User: The target is Arf6 (ADP-ribosylation factor-like protein) from Carpediemonas membranifera: MGGIISKGARTAFGPLFKSKKRFQILFVGLESAGKSTIFKWITDRQFVATNPTVGFDMAKHSVKNIDFMMWDLGGQYAIRPQWRHYYTGTFLIVFVVDTANEMAVRDAGAELHNMLRESSLKGVNLLILFNKRDLPNALPEDQVMKLMRLESIRDNQYRCQLTCGLNGEGVEEALTWLVAVAKQGM
The starting minibinder is: MTLEEIEKILESGDNSNLIIIFKAIWLLMQEAQKSGSEDAEEIFKRLKKAEDEVIERLKKQRQ

Co-folded model of the target and the binder:
């Protein structure tokens, strides 16, 4: 019985270990969107581990007093049902889209909206990466937003970021926004 | 999964579920950070030690 220890709700908050924030981040996206390459850019020189049973990577990424637990979930069609096992406790989802392929954009939009039906993701922040901007067929940003129906998203704060996984363009900006949102939730 | 169960698994040398244990450690650390109990800091320190051990073992598996 910890009653004397807790003294009801009157126990003071406070030692320094409570100032270190820990956030779970999920990286998702359809097969071939370039998600793993983006994950490597963000987690460069961080610890990365692979779970061979389910084919995902995990990393701990640290910025100042914030630790991110980052999960790179498999994007193959057969693996997508497993994504829901990671939704509880998630602070932010990085959703990676191949924007040089119109059908891939449409399919990604359908999957995003299907995923957002989960009540455990209400209020979760979204960072939507319009990837593969280096390719000549990359669709304009506003066309990608329309095809994915992002304006209909009502329960989630989101940001769209143009990225190129091959050279890392846009990735620092994406990480900067992720960190800024995490600091607001502190 | 409890901190005591995690510590027992690690002491036994059973490395079959290290990533699941890592996720459990993170959830428990968040709980300790929100807790008002006098034990919270000690629990967090034990969890941090367990996290470091899991990371070290996972690094060895990648070699």
């Amino acid at each position: 019985m910890g009653g004397i220890i807790s003294k009801g709700a009157r126990t003071a908050f406070g030692p320094l270990f409570k100032s270190k924030k820990r956030f779970q981040i999920l990286f998702v996206g359809l097969e071939s969107a370039g998600k793993s390459t983006i994950f490597k850019w963000i987690t460069d020189r961080q610890f990365v581990a692979t779970n061979p049973t389910v084919g995902f990577d995990m990393a701990k990424h640290s910025v100042k007093n914030i630790d991110f637990m980052m999960w790179d979930l498999g994007g193959q069609y057969a693996i997508r049902p497993q994504w829901r096992h990671y939704y509880t406790g998630t602070f932010l989802i990085v959703f990676v889209v191949d924007t040089a392929n119109e059908m891939a954009v449409r399919d990604a939009g359908a999957e995003l909206h299907n995923m957002l039906r989960e009540s455990s993701l209400k209020g979760v922040n979204l960072l939507i990466l319009f990837n593969k901007r280096d390719l000549p067929n990359a669709l304009p940003e506003d066309q990608v937003m329309k095809l994915m129906r992002l304006e209909s998203i009502r329960d989630n704060q989101y940001r769209c970021q143009l990225t190129c996984g091959l050279n890392g363009e846009g990735v620092e900006e994406a990480l900067t926004w992720l960190v800024a949102v995490a600091k607001q939730g502190m | 999964m409890t901190l005591e169960e995690i510590e027992k698994i690690l002491e036994s040398g059973d490395n079959s579920n290290l990533i699941i244990i890592f996720k459990a450690i993170w959830l428990l650390m968040q709980e300790a950070q929100k807790s008002g109990s006098e034990d919270a800091e000690e629990i967090f320190k034990r969890l941090k030690k367990a996290e470091d051990e899991v990371i070290e073992r996972l690094k060895k598996q990648r070699q």

Reply: All structures and binding effects here are inferred by computation, not observed.

User: Binder Lys23, Glu38 and Glu41 have no known contacts, since the starting design cannot be docked reliably. Would K23N/E38P/E41A be a predicted step backward?

Reply: Yes, predicted binding worsens. This mutant also lacks a reliable placement, so contacts offer no explanation. The starting design remains the parent sequence.

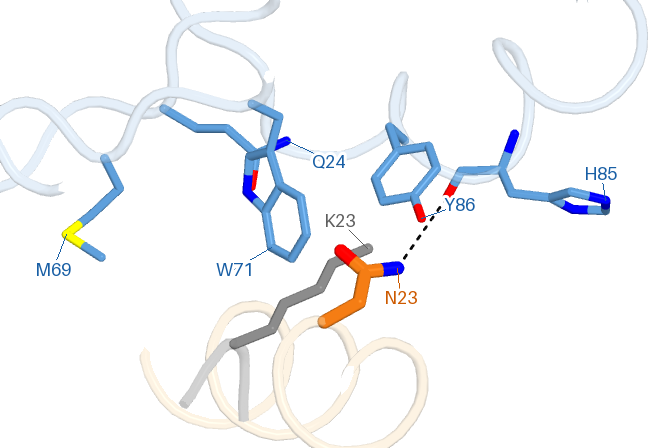
K23N near target Gln24, Trp71 and Tyr86, with the old side chain gray, the new one orange and target residues blue. Only one of the repeated predictions is pictured each time, with dashes for its possible hydrogen bonds; the text counts only contacts that most of the models share.

User: W26R/E41F replaces Trp26 in binder helix 2 and Glu41 in helix 3, both without known partners. Is its predicted tag better, worse or tie?

Reply: Worse, by prediction. Trading an aromatic ring for a charge and a charge for a ring still yields no trustworthy complex.

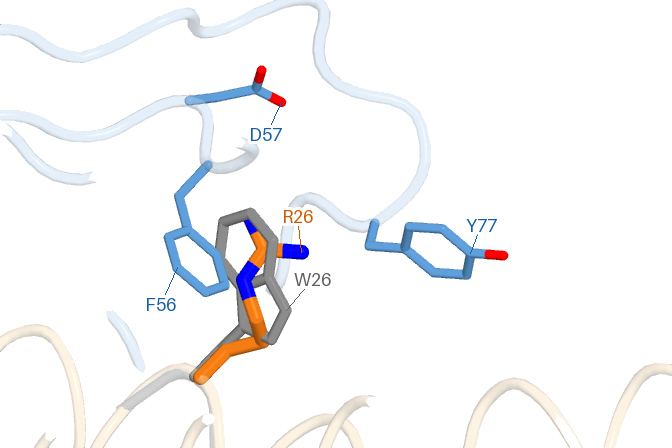
W26R near target Phe56, Asp57 and Tyr77, with the old binder overlaid on the new pose.

User: Binder Ala32 and Ser35, in helix 2, also lack assignable contacts. Does A32Y/S35Q give the target a stronger predicted partner?

Reply: No, a weaker predicted one. Both side chains grow, but the placement stays uncertain and the cause unknown.

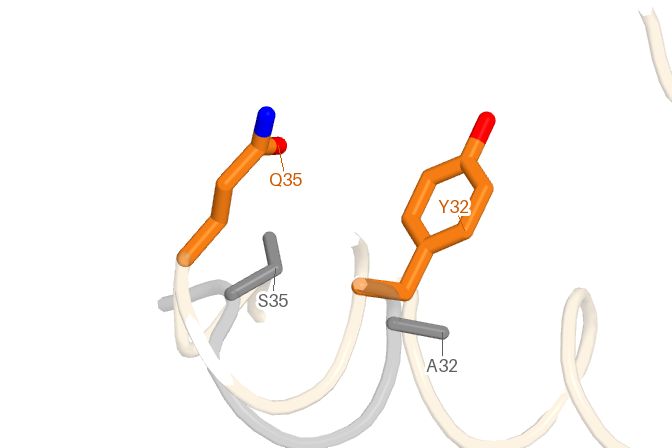
A32Y/S35Q, with the old binder overlaid on the new pose and no target residue close enough to draw.

User: K23R/Q30I/F44Y changes two helix 2 residues and one in helix 3, none with established contacts. Is predicted binding up, down or flat?

Reply: Predicted binding is up, and this becomes the parent sequence. A credible interface appears: binder Arg23 lies against target Trp71 and Tyr86 and hydrogen-bonds to Gln24 and the Thr88 backbone. Binder Ile30 touches target Arg22, while binder Tyr44 hydrogen-bonds to that arginine and rests on target Phe17. Arginine's flat tip, with several hydrogen-bond donors, plausibly suits its aromatic and polar neighbors better than lysine, though the three substitutions share the credit.

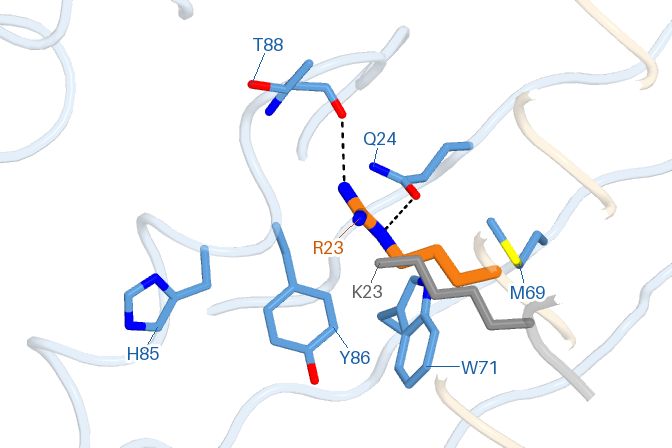
K23R among target Gln24, Trp71, Tyr86 and Thr88.

User: R23M/E51M replaces that binder arginine and helix 3's Glu51, which forms salt bridges with target Arg22 and Lys60. Is predicted binding increased, decreased or unchanged?

Reply: Sharply decreased, in the prediction, with no dependable docking left. Methionine can reproduce neither the hydrogen bonds nor the salt bridges, and either loss could be responsible.

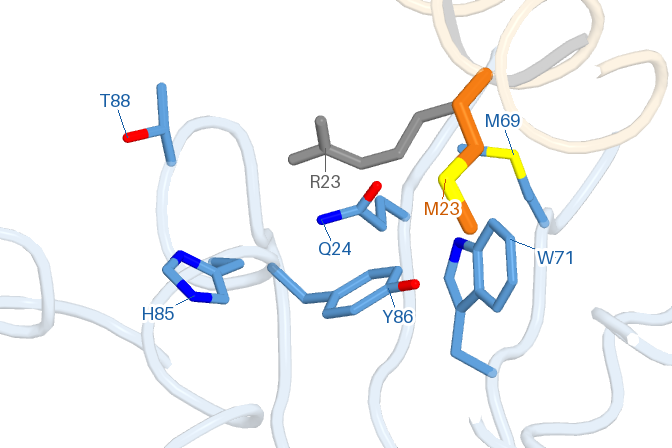
R23M overlaid on the earlier pose, near target Gln24, Trp71, Tyr86 and Thr88.

User: Binder Ile19 touches target Ala49, Asn51 and Trp71, and binder Trp26 touches Arg22, Lys60 and Asp67 through Met69. Binder Ile55 grazes target Phe47 and Lys60, while Leu58 meets Phe47 and Ala49. Is I19F/W26F/I55L/L58I expected to enhance or reduce affinity?

Reply: It is expected to enhance it, and is carried forward. Binder Phe19 keeps its predecessor's partners and adds target Thr50 and Met58. Binder Phe26 fits against target Arg22, Phe23, Asp67 and Met69, and binder Leu55 and Ile58 both meet target Phe47. Better filling of these largely nonpolar surfaces may explain the joint gain.

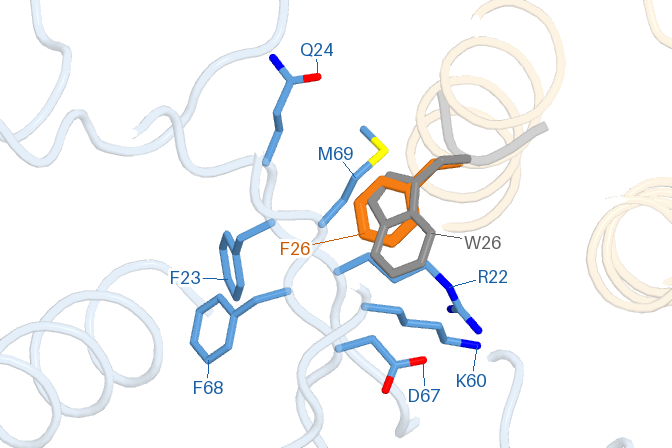
W26F beside target Arg22, Phe23, Asp67 and Met69.

User: Binder Arg23 keeps its contacts and now also touches target Met69, while binder Leu27 rests on target Gly89. Would R23E/L27F set predicted binding back?

Reply: Yes, predicted binding worsens greatly, and the binder has no clear placement. Glutamate cannot donate arginine's hydrogen bonds, and phenylalanine may crowd the target backbone.

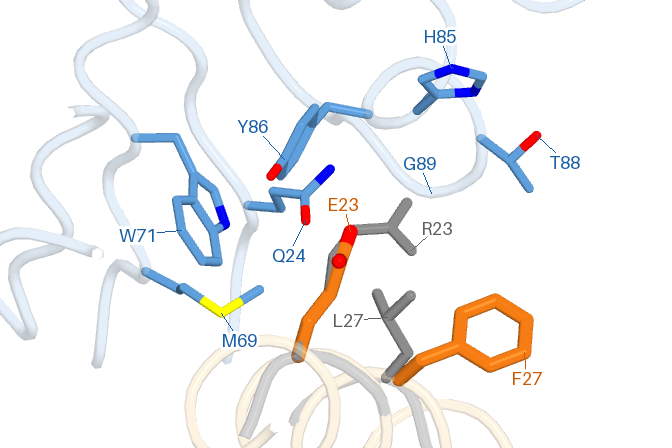
R23E/L27F overlaid on the earlier pose, near target Gln24, Tyr86, Thr88 and Gly89.

User: F22Y/R23E/M29F/D52E changes that arginine too. Binder Phe22 touches target Met58 and Met69, binder Met29 touches target Arg22, and binder Asp52 has no steady partner. Is the prediction better, worse or a tie?

Reply: Far worse, by prediction, again without a reliable complex. The recurring R23E is a suspect, although tyrosine's hydroxyl may also sit poorly against the methionines.

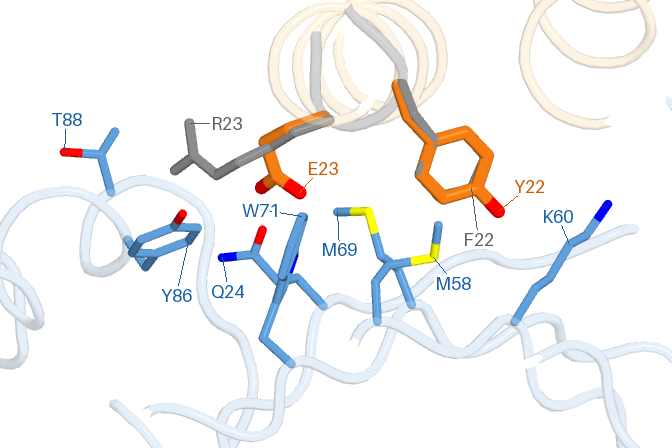
R23E/F22Y overlaid on the earlier pose, near target Gln24, Met58, Met69 and Trp71.

User: Binder Phe19 and Phe26 occupy their patches around target Trp71 and Met69, while binder Ala32 and Ala40 just brush target Phe17. Does F19Y/F26W/A32E/A40G make a stronger predicted partner?

Reply: No, a much weaker predicted one, with uncertain docking. Trp26 was compatible with the earlier interface, so suspicion leans toward the added hydroxyl, the new charge or a helix-loosening glycine.

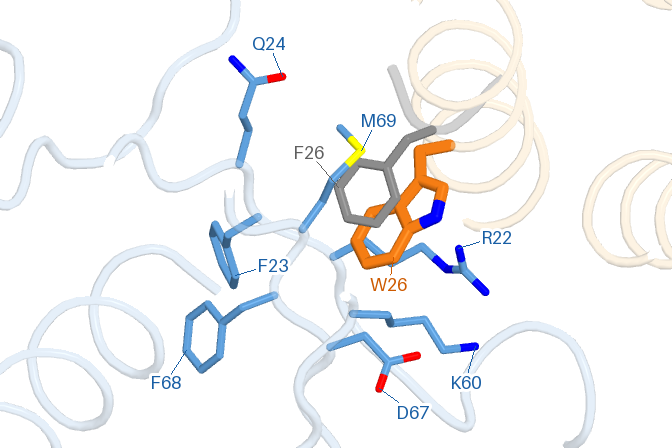
F26W beside target Arg22, Phe23, Asp67 and Met69.

User: Binder Glu41 and Tyr44 lie on target Phe17, with Tyr44 also hydrogen-bonding to target Arg22. Binder Arg62 touches target Ala49 and hydrogen-bonds to the Val48 backbone. Does E41W/Y44E/R62L send predicted binding up, down or leave it flat?

Reply: Predicted binding goes far down, and no convincing arrangement remains. Replacing the tyrosine ring with a charge probably suits target Phe17 poorly, and leucine's side chain cannot hydrogen-bond.

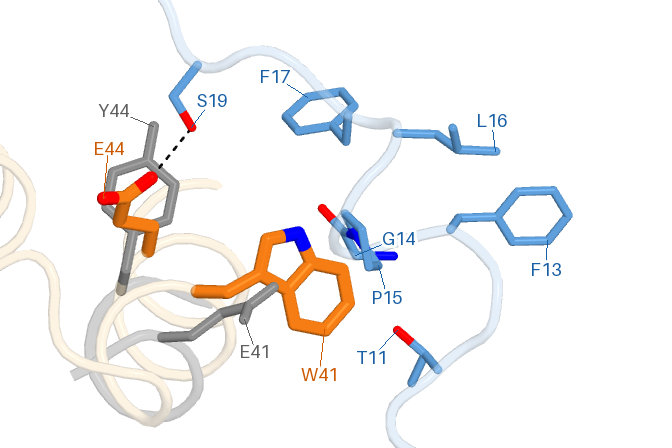
E41W/Y44E near target Phe13, Leu16, Phe17 and Ser19.

User: F22L/A40M/E41D alters binder Phe22, on the target methionines, and binder Ala40 and Glu41, beside target Phe17. How would you classify its predicted effect on binding?

Reply: Predicted binding is greatly decreased, and the docking becomes unreliable. Leucine offers less surface, methionine needs more room and aspartate favors helices less than glutamate, but their effects cannot be separated.

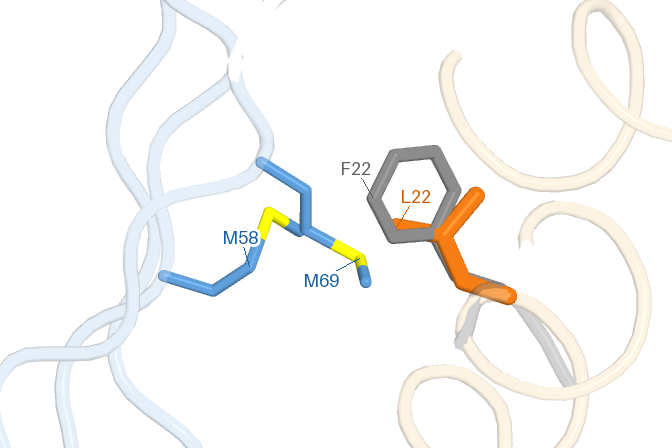
F22L overlaid on the earlier pose, beside target Met58 and Met69.

User: Binder Ala32, Glu41 and Tyr44 border target Phe17, and binder Lys59 lies on target Phe47. Is A32T/E41L/Y44F/K59R expected to be affinity-enhancing or affinity-reducing?

Reply: It is expected to be strongly reducing, with no settled placement. Y44F removes the hydroxyl that bonds to target Arg22, but contacts alone do not explain so large a drop.

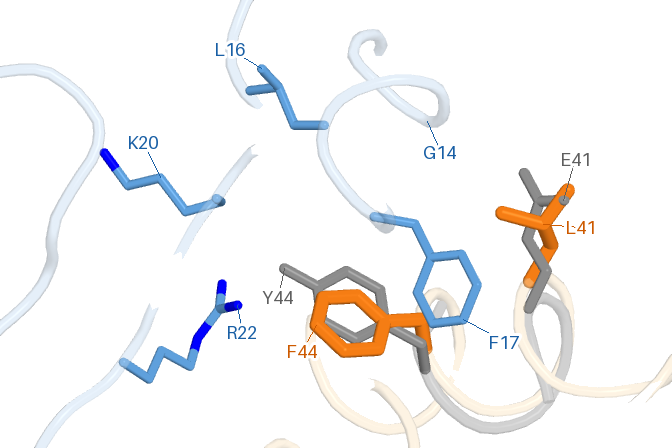
Y44F/E41L overlaid on the earlier pose, near target Leu16, Phe17 and Arg22.

User: Binder Lys48, in helix 3, sits near the like-charged target Lys60, and binder Arg62 contacts target Val48 and Ala49. Would K48L/R62Q be a step backward in the predictions?

Reply: No, a predicted step forward, making it the parent sequence. Binder Leu48 touches target Phe13, while binder Gln62 keeps target Ala49 and hydrogen-bonds to the Thr50 backbone instead. The pair probably relieves charge repulsion while preserving a link to the target backbone.

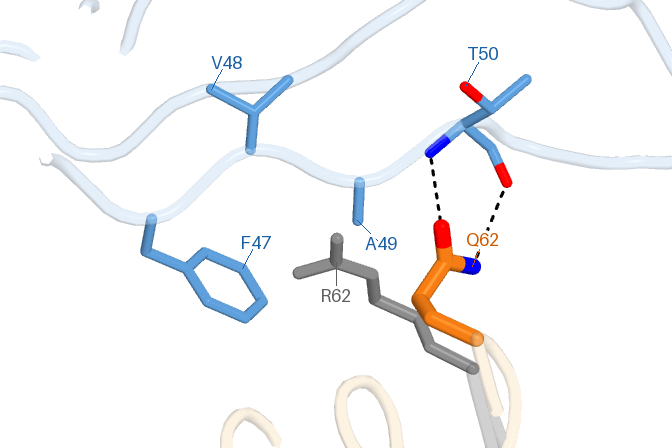
R62Q beside target Val48, Ala49 and Thr50.

User: Binder Met29 leans on target Arg22, and Glu38, in the loop between binder helices 2 and 3, has no lasting contact. Which predicted tag fits M29S/E38P: better, worse or tie?

Reply: Far better, by prediction, so both substitutions are kept. Binder Ser29 hydrogen-bonds to target Arg22, which binder Tyr44 no longer does, and binder Pro38 meets target Phe13. Binder Gln33 moves from target Phe17 to a hydrogen bond with Ser19, while binder Phe26 and Leu27 gain target Phe68 and Met69, respectively. Serine may suit the arginine's polar tip, and proline may steady the loop. E38P also appeared in the first, rejected mutant, so any benefit may depend on context.

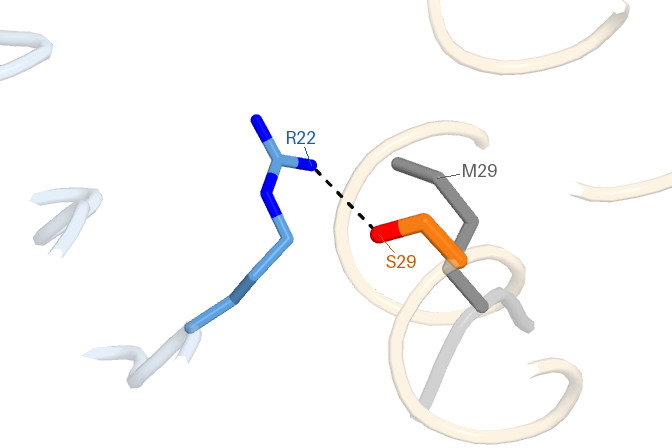
M29S beside target Arg22.

User: Binder Phe26 touches target Arg22, Phe23 and Asp67 through Met69, and the binder loop's Gly36 skims target Phe13 and Leu16. Does F26M/G36A offer a stronger predicted partner?

Reply: No, a far weaker predicted one. The binder shifts: its Met26 meets target Gln24, Met69 and Trp71, its Ala36 has no steady contact, and its Arg23 loses both hydrogen bonds. A flexible methionine may position helix 2 less well than a ring, or the loop may need glycine.

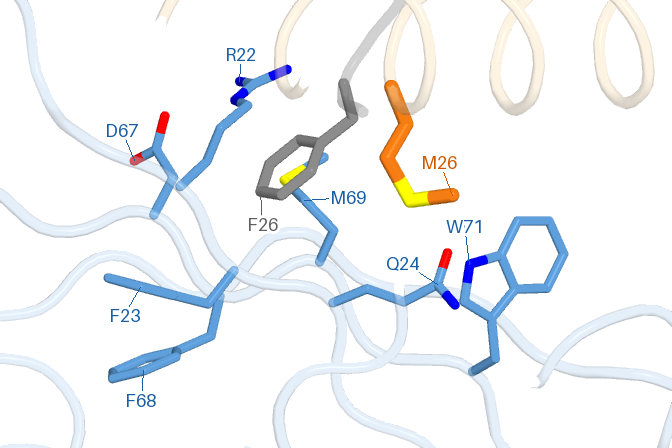
F26M among target Arg22, Gln24, Met69 and Trp71.

User: Binder Phe19 contacts target Ala49, Asn51, Phe56, Met58 and Trp71. Binder Gln33 hydrogen-bonds to target Ser19 and the Lys20 backbone, and binder Tyr44 touches target Phe17 and Ser19. With F19Y/Q33T/Y44Q, is predicted binding up, down or flat?

Reply: Well down, in the prediction. Binder Tyr19 gains a hydrogen bond to the target Thr50 backbone but loses Phe56, and binder Thr33 and Gln44 only graze the target. Threonine is probably too short for glutamine's hydrogen bonds, and glutamine lacks tyrosine's ring for covering target Phe17.

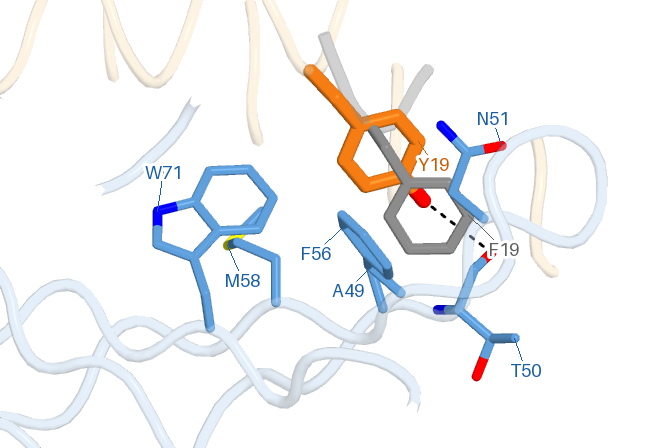
F19Y among target Thr50, Phe56, Met58 and Trp71.

User: Binder Phe22 now touches target Trp71 as well as Met58 and Met69, and binder Arg23 still links target Gln24 and Thr88. Does F22L/R23Q leave predicted binding increased, decreased or unchanged?

Reply: Predicted binding is decreased, though the binder stays docked. Its Leu22 keeps the methionines but loses target Trp71. Its Gln23 retains target Gln24, Trp71 and Tyr86 but loses Met69 and the Thr88 hydrogen bond. Both replacements seem to lack the necessary reach.

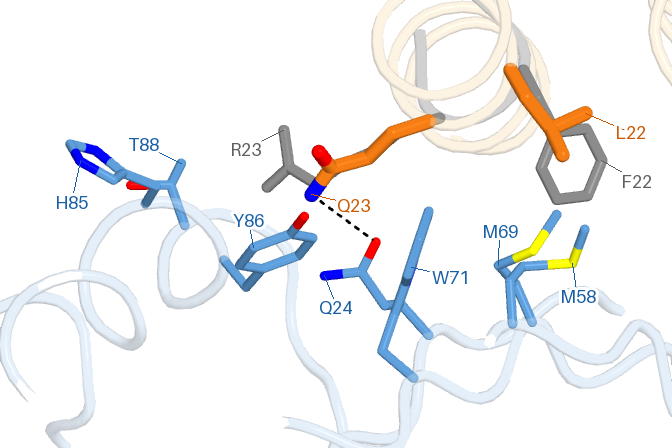
R23Q/F22L near target Gln24, Met69, Trp71 and Thr88.

User: Binder Phe19 sits by target Phe56, Met58 and Trp71, and binder Glu41 by target Phe17. Should F19W/E41R be expected to enhance or reduce affinity?

Reply: It is expected to reduce it greatly. Binder Trp19 gains target Thr50 but loses Phe56, while binder Arg41 adds packing and a backbone hydrogen bond at target Phe13. Elsewhere, binder Leu27 leaves target Met69 and Gly89, and binder Gln33 loses its bond to target Ser19. The bulkier residues may buy local contacts at the expense of the overall fit.

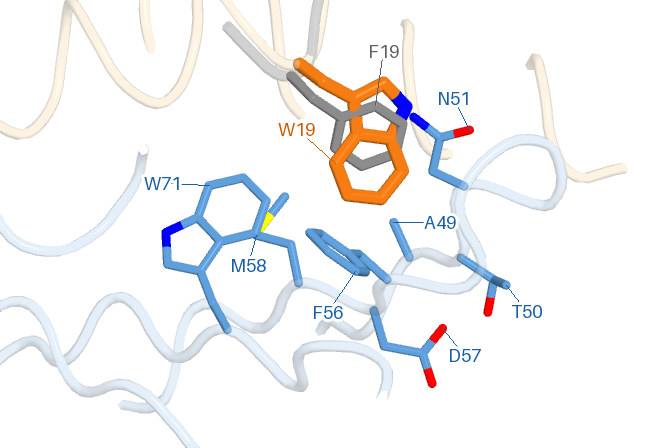
F19W among target Thr50, Phe56, Met58 and Trp71.

User: Which design comes out best, and what does this target want?

Reply: The best carries I19F/K23R/W26F/M29S/Q30I/E38P/F44Y/K48L/I55L/L58I/R62Q and is predicted to bind far better than the start, with a well-defined interface.

Its sequence is: MTLEEIEKILESGDNSNLFIIFRAIFLLSIEAQKSGSPDAEEIYKRLLKAEDEVLERIKKQQQ

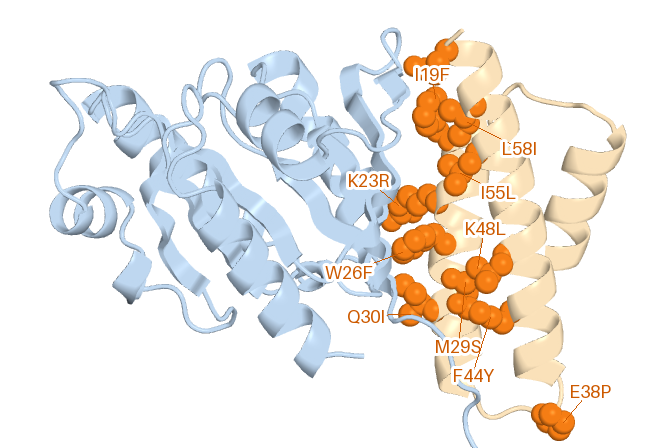
The final complex, with the target pale blue, the binder pale orange and side chains that differ from the start as orange spheres.

The predictions favor phenylalanines at binder positions 19, 22 and 26, covering the target strands around Met58, Met69 and Trp71. Beside them, they favor binder Arg23, long enough to bridge target Gln24 and the Thr88 backbone while lying against Trp71 and Tyr86.

Around this core, they favor polar partners: binder Ser29 and Glu51 for target Arg22, Glu51 also for Lys60, Gln33 for target Ser19 and Lys20, and Gln62 for the Thr50 backbone. Exposed target rings get nonpolar cover, with binder Pro38 on Phe13, Tyr44 on Phe17, and Leu55 and Ile58 on Phe47.

They argue against replacing binder Arg23, enlarging Phe19, removing the rings at binder positions 22, 26 or 44, and placing positive charge near target Lys60. Every mutant combines substitutions, so each of these preferences remains an inference.